The target was an ester cyclase from Actinomycetota.

Target sequence: MSEENKALARRSWEAPDNLDIIDEVYAPDLVWHDPGQEIHGTEEAKQFIATYKSAFPDMSATVEDEIAEGDKVVTRWTLRGSHQGEIEEFGPPTGRQVEIKGISISRIEGGKIVEEWNSYDNLGVMQQLGLVPEK

Starting binder sequence: SGLTEEESEDLEATAEKAEILLRMLMELAKNPGYPKEKFNRNLKEFKEGVERLAVLAEAISDEEIKRNLKEFLEVWKKKVAKFEEIKAKQ

This is the structural model for those sequences.
Amino acid sequence: MSEENKALARRSWEAPDNLDIIDEVYAPDLVWHDPGQEIHGTEEAKQFIATYKSAFPDMSATVEDEIAEGDKVVTRWTLRGSHQGEIEEFGPPTGRQVEIKGISISRIEGGKIVEEWNSYDNLGVMQQLGLVPEK
Amino acid sequence: SGLTEEESEDLEATAEKAEILLRMLMELAKNPGYPKEKFNRNLKEFKEGVERLAVLAEAISDEEIKRNLKEFLEVWKKKVAKFEEIKAKQ
Repeated sequence: MSEENKALARRSWEAPDNLDIIDEVYAPDLVWHDPGQEIHGTEEAKQFIATYKSAFPDMSATVEDEIAEGDKVVTRWTLRGSHQGEIEEFGPPTGRQVEIKGISISRIEGGKIVEEWNSYDNLGVMQQLGLVPEK
Repeated sequence: SGLTEEESEDLEATAEKAEILLRMLMELAKNPGYPKEKFNRNLKEFKEGVERLAVLAEAISDEEIKRNLKEFLEVWKKKVAKFEEIKAKQ
């Protein structure tokens, strides 16, 4: 159970180029909780990922740590990418690289992720992109 | 940075909040039955944030960062205009 749940959650992070993995790992009625928004269903999730990959085509993730308890997996991760395309949140490409650390909690039911809570530093992204001064 | 400590904290908080408000506005606009009051309140706050960032940008001493922020704010100003069109159709 714990090891199966961790393997499931890890698959979602390790195959960012394969949007078909979304259908394998996530339930069709998935809810993702992101800062300021909820994403409902795997079709919206694929669009969300596709939008970010068009802006950060070299985007990759490192799973730093995984902890499982009951029906939940906590993943501590690092995302890296270069801002090479326009995206509404960050505007035209800056060419700058970002490294973003975050934590996700995935709730698993019936061998699929049904709900996921994401926390990461949006201000830090804007600072690394050179859009906001760093302290 | 050219900003006072208070101005720097204001800029950081305003930028973070505005980015989240943009995501909320885009999400609300996906559904034709969106809650109009929530959309309008978030739009008002987003617009105020964009205006505040434009003011604070003029005090930034690093010319590259100032230019990047001002160019970036033009994108968000276009989003304000787009959301105002949506509001006008309510």

All structures and effects on binding described here were predicted by a model, and none was measured in the laboratory.

## Variant 1: R23->V and M24->T

Together, R23->V and M24->T in the binder's first helix lowered predicted affinity relative to the starting design, which remained the parent sequence. Binder R23 had hydrogen-bonded to target Y52, Y120 and N122, while binder M24 had rested against target G36. The variant could not be placed reliably on the target, so its new contacts were unknown.

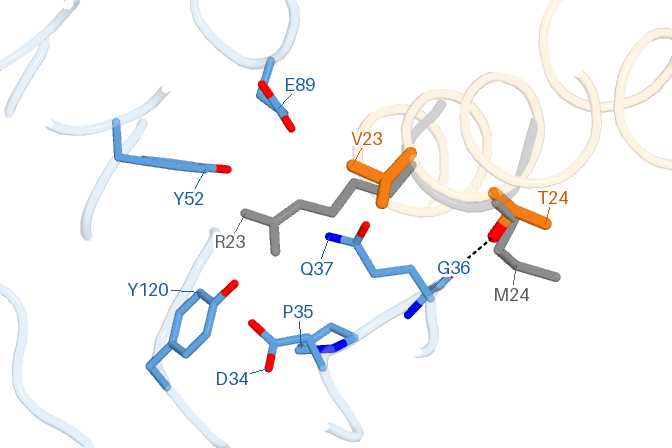
R23->V and M24->T with target residues including G36, Y52 and Y120; old side chains are gray, new ones orange and target residues blue. The close-ups each come from a single predicted structure, whose polar contacts are dashed; the text goes by what most predictions agree on, which may be fewer bonds.

## Variant 2: R23->V

On its own, R23->V was predicted to impair binding severely and was not kept. No dependable complex emerged, but valine cannot replace arginine's side-chain hydrogen bonds, which probably explained the loss. Why the drop was smaller alongside M24->T was unclear.

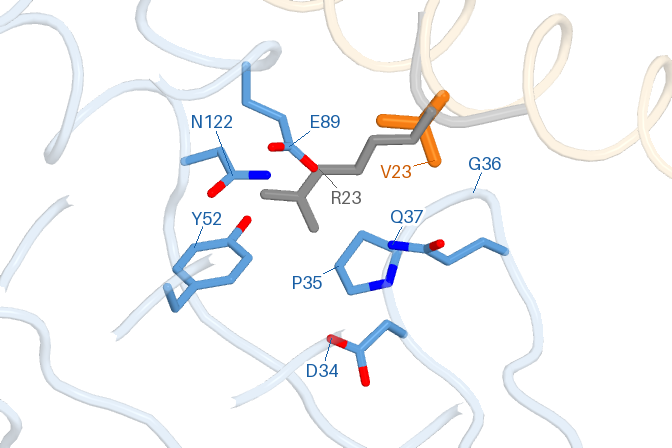
R23->V with target residues including Y52, E89 and N122.

## Variant 3: L11->S

The first-helix substitution L11->S gave a much poorer predicted binder and was discarded. Leucine had lain against V132 and P133 in the target's C-terminal loop. The variant's placement was uncertain, but a small, polar serine would be expected to cover this hydrophobic patch badly.

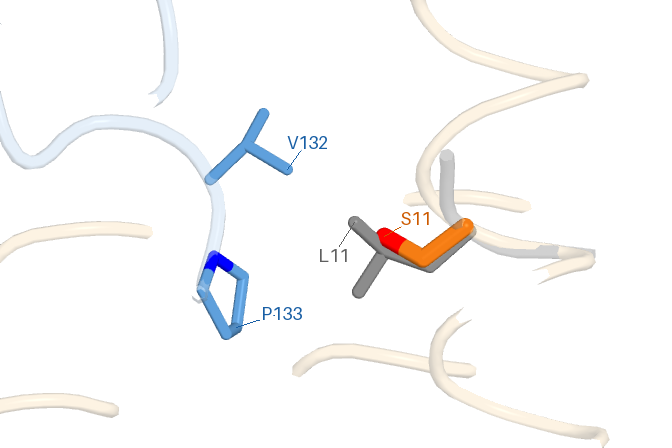
L11->S, overlaid on the parent's pose, with target V132 and P133.

## Variant 4: S8->D and A15->L

The calculation disfavored the first-helix pair S8->D and A15->L, and neither was retained. Binder S8 had only grazed target K135, whereas binder A15 had sat against target M126. Leucine may have been too bulky there, but without a trustworthy model or separate variants, the loss could not be assigned to either substitution.

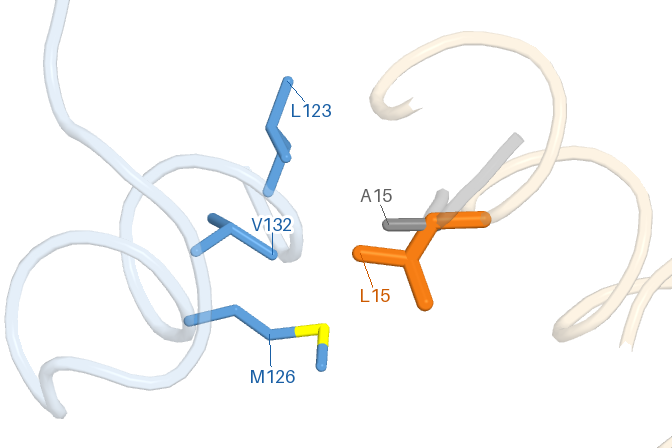
A15->L with target L123, M126 and V132.

## Variant 5: L69->R

Predicted affinity was far lower with L69->R in the binder's third helix, so leucine stayed. It had made only marginal contact with target L131, and the variant had no well-defined binding mode. The contacts did not explain so large an effect, though a charge here might have disturbed the binder's own packing.

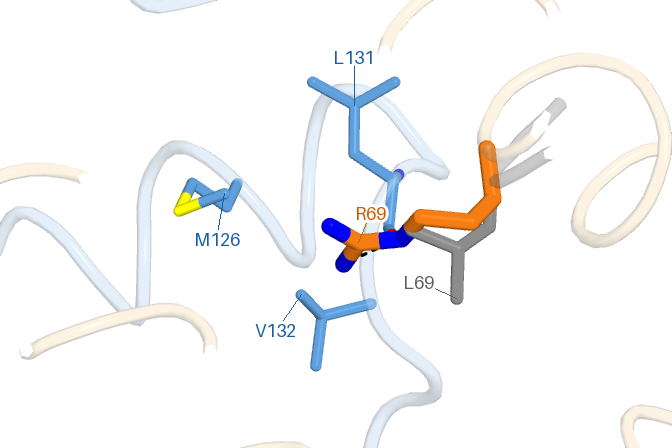
L69->R with target M126, L131 and V132.

## Variant 6: E19->L

E19->L, in the first helix, was predicted to improve binding greatly, and this variant became the parent sequence. Glutamate had lain against target E89, N122 and M126; leucine kept those neighbors and also reached target F90. The gain plausibly came from removing a negative charge beside target E89 while giving F90 and M126 a hydrophobic partner.

Elsewhere, binder E9 gained a salt bridge to target K135, and binder I20 met target P35. Binder R23 settled against target G36 and lost its hydrogen bond to target Y120.

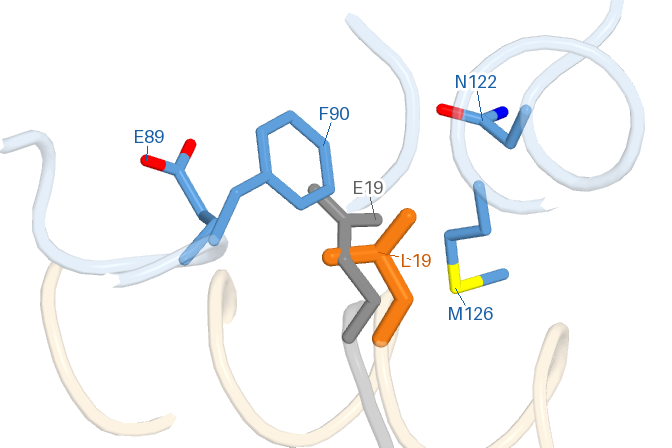
E19->L with target E89, F90, N122 and M126.

## Variant 7: L11->Y and A15->K

Combining L11->Y with A15->K was predicted to be very harmful, and both were dropped. In the parent sequence, these first-helix residues had contacted target P133 and M126, respectively. The new complex was too uncertain to interpret. Larger, more polar side chains may have fitted this nonpolar surface poorly, but their effects could not be separated.

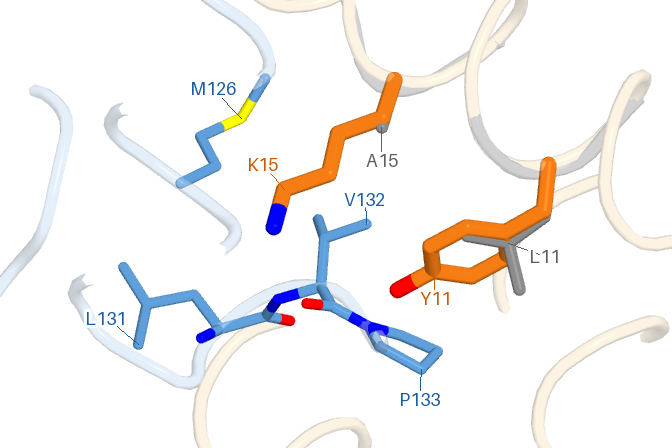
L11->Y and A15->K, overlaid on the parent's pose, with target M126, L131, V132 and P133.

## Variant 8: I20->T

With I20->T in the first helix, the design was a poorer predicted binder, so isoleucine remained. It had covered target P35, whereas threonine only brushed target G36, and binder R23 also lost its packing against that glycine. The proline ring probably suited the larger, more hydrophobic side chain.

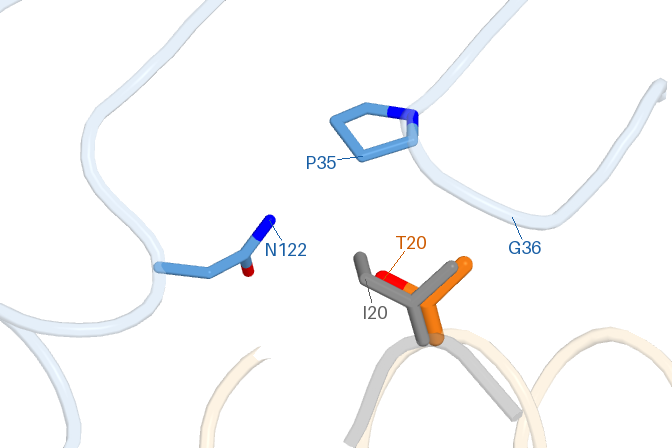
I20->T with target P35, G36 and N122.

## Variant 9: N68->L

The third-helix substitution N68->L was strongly disfavored by the calculation and was not adopted. Both asparagine and leucine made only glancing contact with target G130, and binder R23 gained packing against target E89. These contacts did not account for the decline.

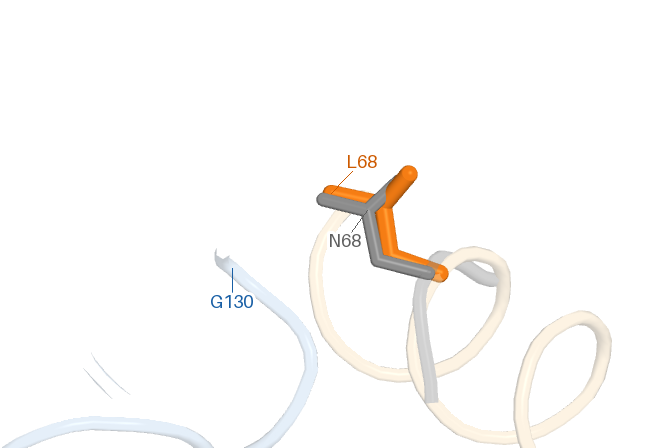
N68->L with target G130.

## Variant 10: G2->E and P32->G

The loop substitutions G2->E and P32->G left predicted affinity about the same and were not carried forward. Neither binder position had a consistent contact with the target before or after, in keeping with the neutral result.

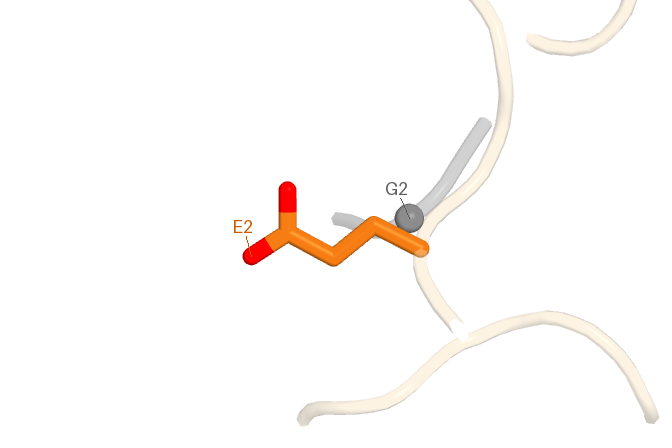
G2->E, with no target residue near enough to be drawn.

## Variant 11: E27->N and W76->Y

Predicted affinity was higher with E27->N in the first helix and W76->Y in the third, and both entered the parent sequence. Binder E27 had only skimmed target Q37 and E38, while asparagine lay against Q37 and hydrogen-bonded to the E38 backbone. Tyrosine preserved tryptophan's hydrogen bond to the backbone of target E89 but gave up its contact with target M126.

Binder K30 also gained a salt bridge to target E44, and binder A15 shifted from target M126 to V132. Removing a negative charge near the target's acidic E38 and E44 may have helped, but neither substitution was tested alone.

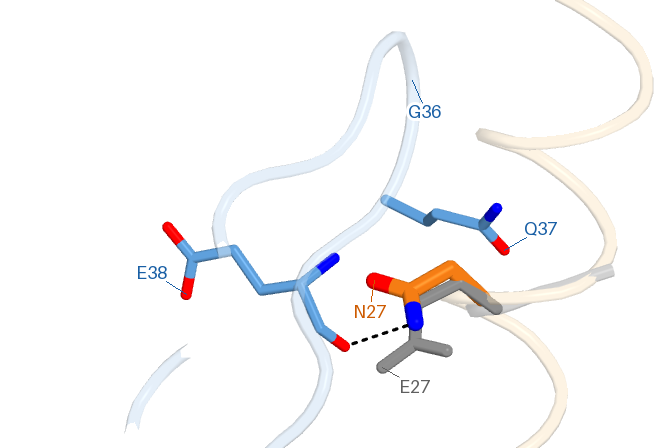
E27->N with target G36, Q37 and E38.

## Variant 12: L22->P

L22->P in the first helix was predicted to be harmless but offered no gain, so it was not kept. Leucine had lightly touched target E88 and E89, and proline made no lasting contact. Changes elsewhere may have balanced out: binder R23 gained a salt bridge to target D34, for example, while binder M26 lost contact with target E88. Because proline usually disrupts helices, this tolerance deserved caution.

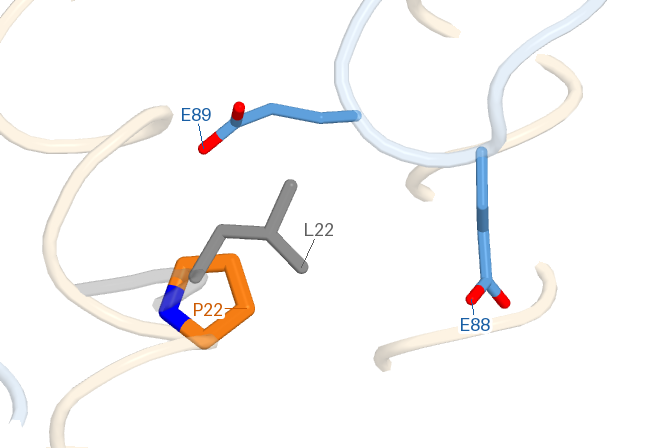
L22->P with target E88 and E89.

## Variant 13: K30->R

The calculation had no clear preference for K30->R, late in the first helix, and lysine stayed. Its salt bridge to target E44 gave way to slight arginine contacts with target E38, I39 and E44, while binder F72 gained contact with target M126. The salt bridge therefore appeared dispensable.

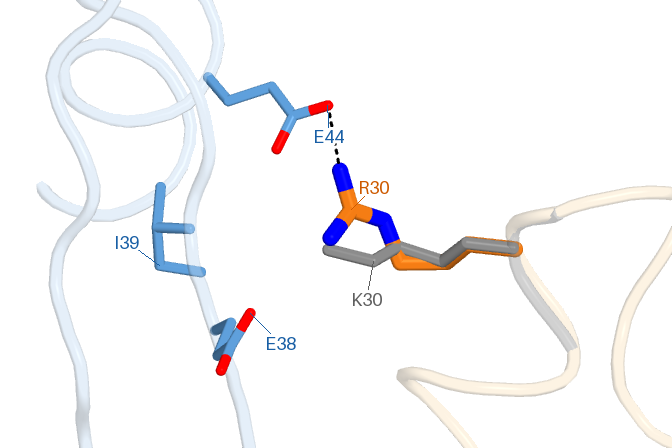
K30->R with target E38, I39 and E44.

## Variant 14: N68->S and K79->L

The third-helix pair N68->S and K79->L was predicted to impair binding sharply, and the parent sequence stood. Binder N68 had grazed target G130, and binder K79 had lain along target E88 and formed a salt bridge with it. No reliable arrangement was found for the variant. Losing the charge pair was a plausible cause, but so was replacing N68, which had already proved sensitive.

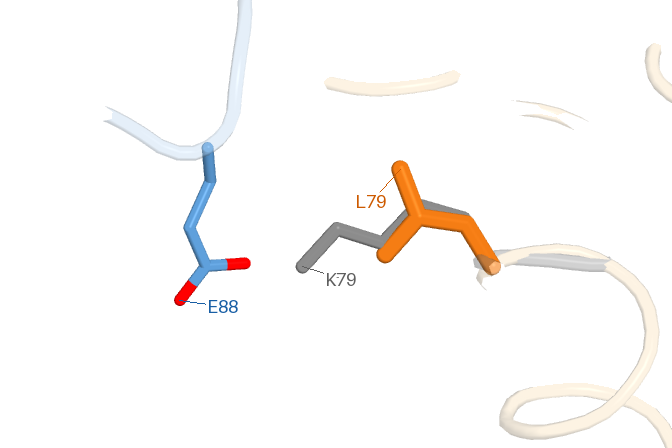
K79->L, overlaid on the parent's pose, with target E88.

## Variant 15: L11->K

L11->K lowered predicted affinity and was set aside. Leucine had rested on target P133; lysine instead lay against target V132 and hydrogen-bonded to the P133 backbone. Binder N27 also lost its hydrogen bond to the backbone of target E38. Lysine's long carbon chain may have partly stood in for leucine, as serine could not.

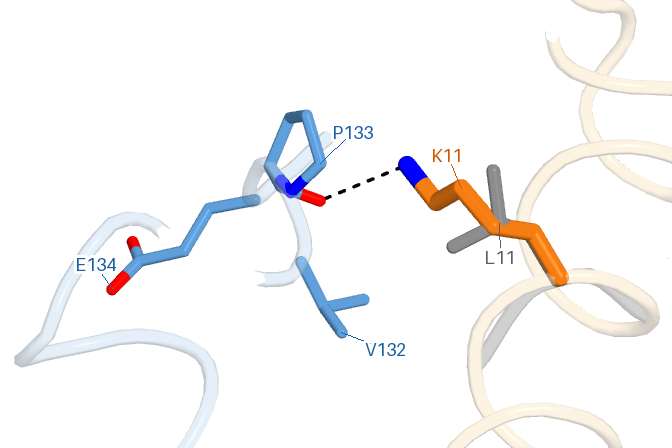
L11->K with target V132, P133 and E134.

## Variant 16: N27->A

Predicted affinity hardly changed with N27->A, and asparagine was retained. Alanine scarcely reached target Q37 and lost the hydrogen bond to the target E38 backbone. Binder K30 lost its salt bridge to target E44, while binder F72 gained contact with target M126. If position 27 contributed in variant 11, removing glutamate probably mattered more than adding asparagine.

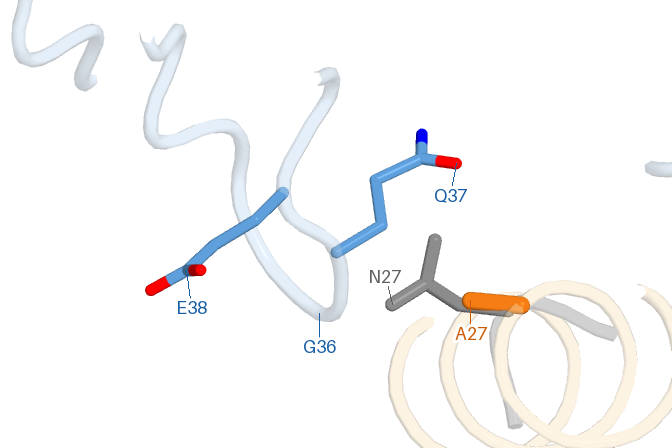
N27->A with target G36, Q37 and E38.

## Variant 17: F72->M

F72->M in the third helix produced a better predicted binder, which became the parent sequence. Phenylalanine had contacted target L131 and V132, whereas methionine nestled among target F90, M126 and L131. Its flexible side chain may have fitted this hydrophobic cluster better than a rigid ring.

Among other changes, binder A15 returned from target V132 to M126, binder I60 met target P133, and binder K30 hydrogen-bonded to the backbone of target E38.

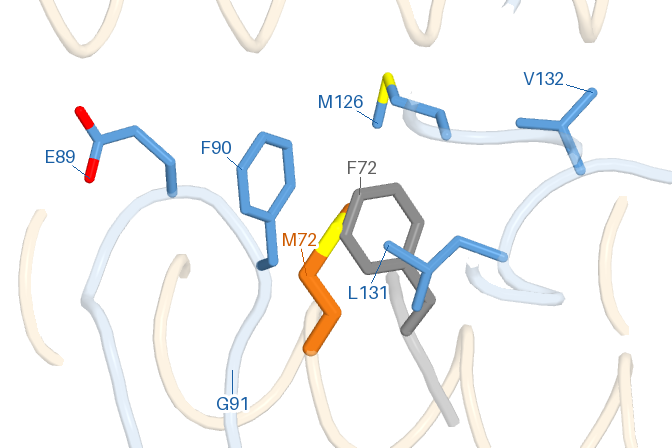
F72->M with target residues including F90, M126, L131 and V132.

## Variant 18: K79->R

K79->R was predicted to be neither helpful nor harmful, so lysine was kept. Arginine reproduced both the packing and the salt bridge with target E88, suggesting that either long, positive side chain could serve here.

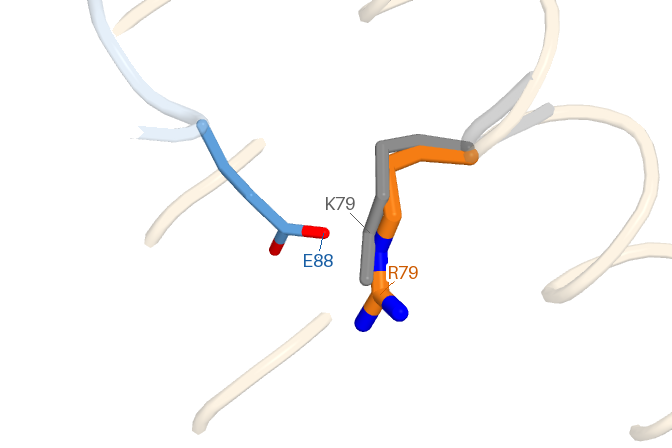
K79->R with target E88.

## The resulting design

The best design overall was variant 17, which carried E19->L, E27->N, F72->M and W76->Y. Its predicted affinity was far higher than that of the starting design, and its interface was modelled with confidence.

Final binder sequence: SGLTEEESEDLEATAEKALILLRMLMNLAKNPGYPKEKFNRNLKEFKEGVERLAVLAEAISDEEIKRNLKEMLEVYKKKVAKFEEIKAKQ

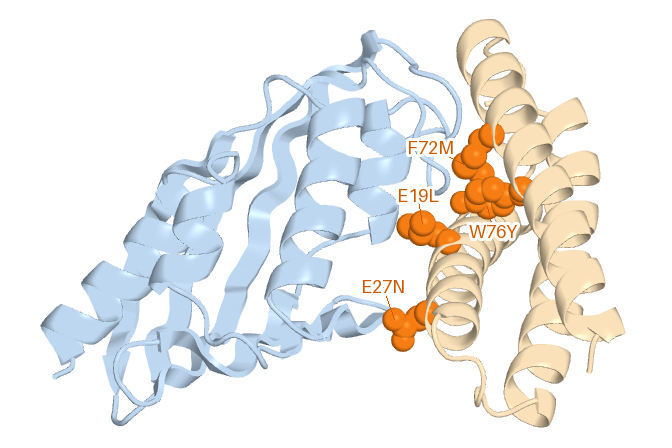
The whole final complex, with the target in pale blue, the binder in pale orange and side chains that differ from the start as orange spheres.

## What the predictions favored

The predictions favored hydrophobic cover for target F90, M126 and L131, supplied by binder L19 and the flexible M72, with the small A15 alongside. Binder L11 and I20 extended this nonpolar contact to target P133 and P35, respectively.

Polar contacts surrounded that patch. Arginine was strongly preferred to valine at binder position 23, and in the final model it formed a salt bridge with target E89 and hydrogen bonds to target N122 and the P35 backbone. Asparagine was preferred at binder position 68, where it ultimately hydrogen-bonded to the backbone of target G130. Lysine or arginine at binder position 79 paired with target E88. Binder N27 and Y76 were favored as a pair, and alanine served about as well at 27.

The calculation argued against glutamate at binder position 19, polar replacements at 11 and 20, valine at 23, leucine at 68 and arginine at 69. Larger side chains at 15 and loss of the positive charge at 79 also looked best avoided, although each was tested only alongside another substitution.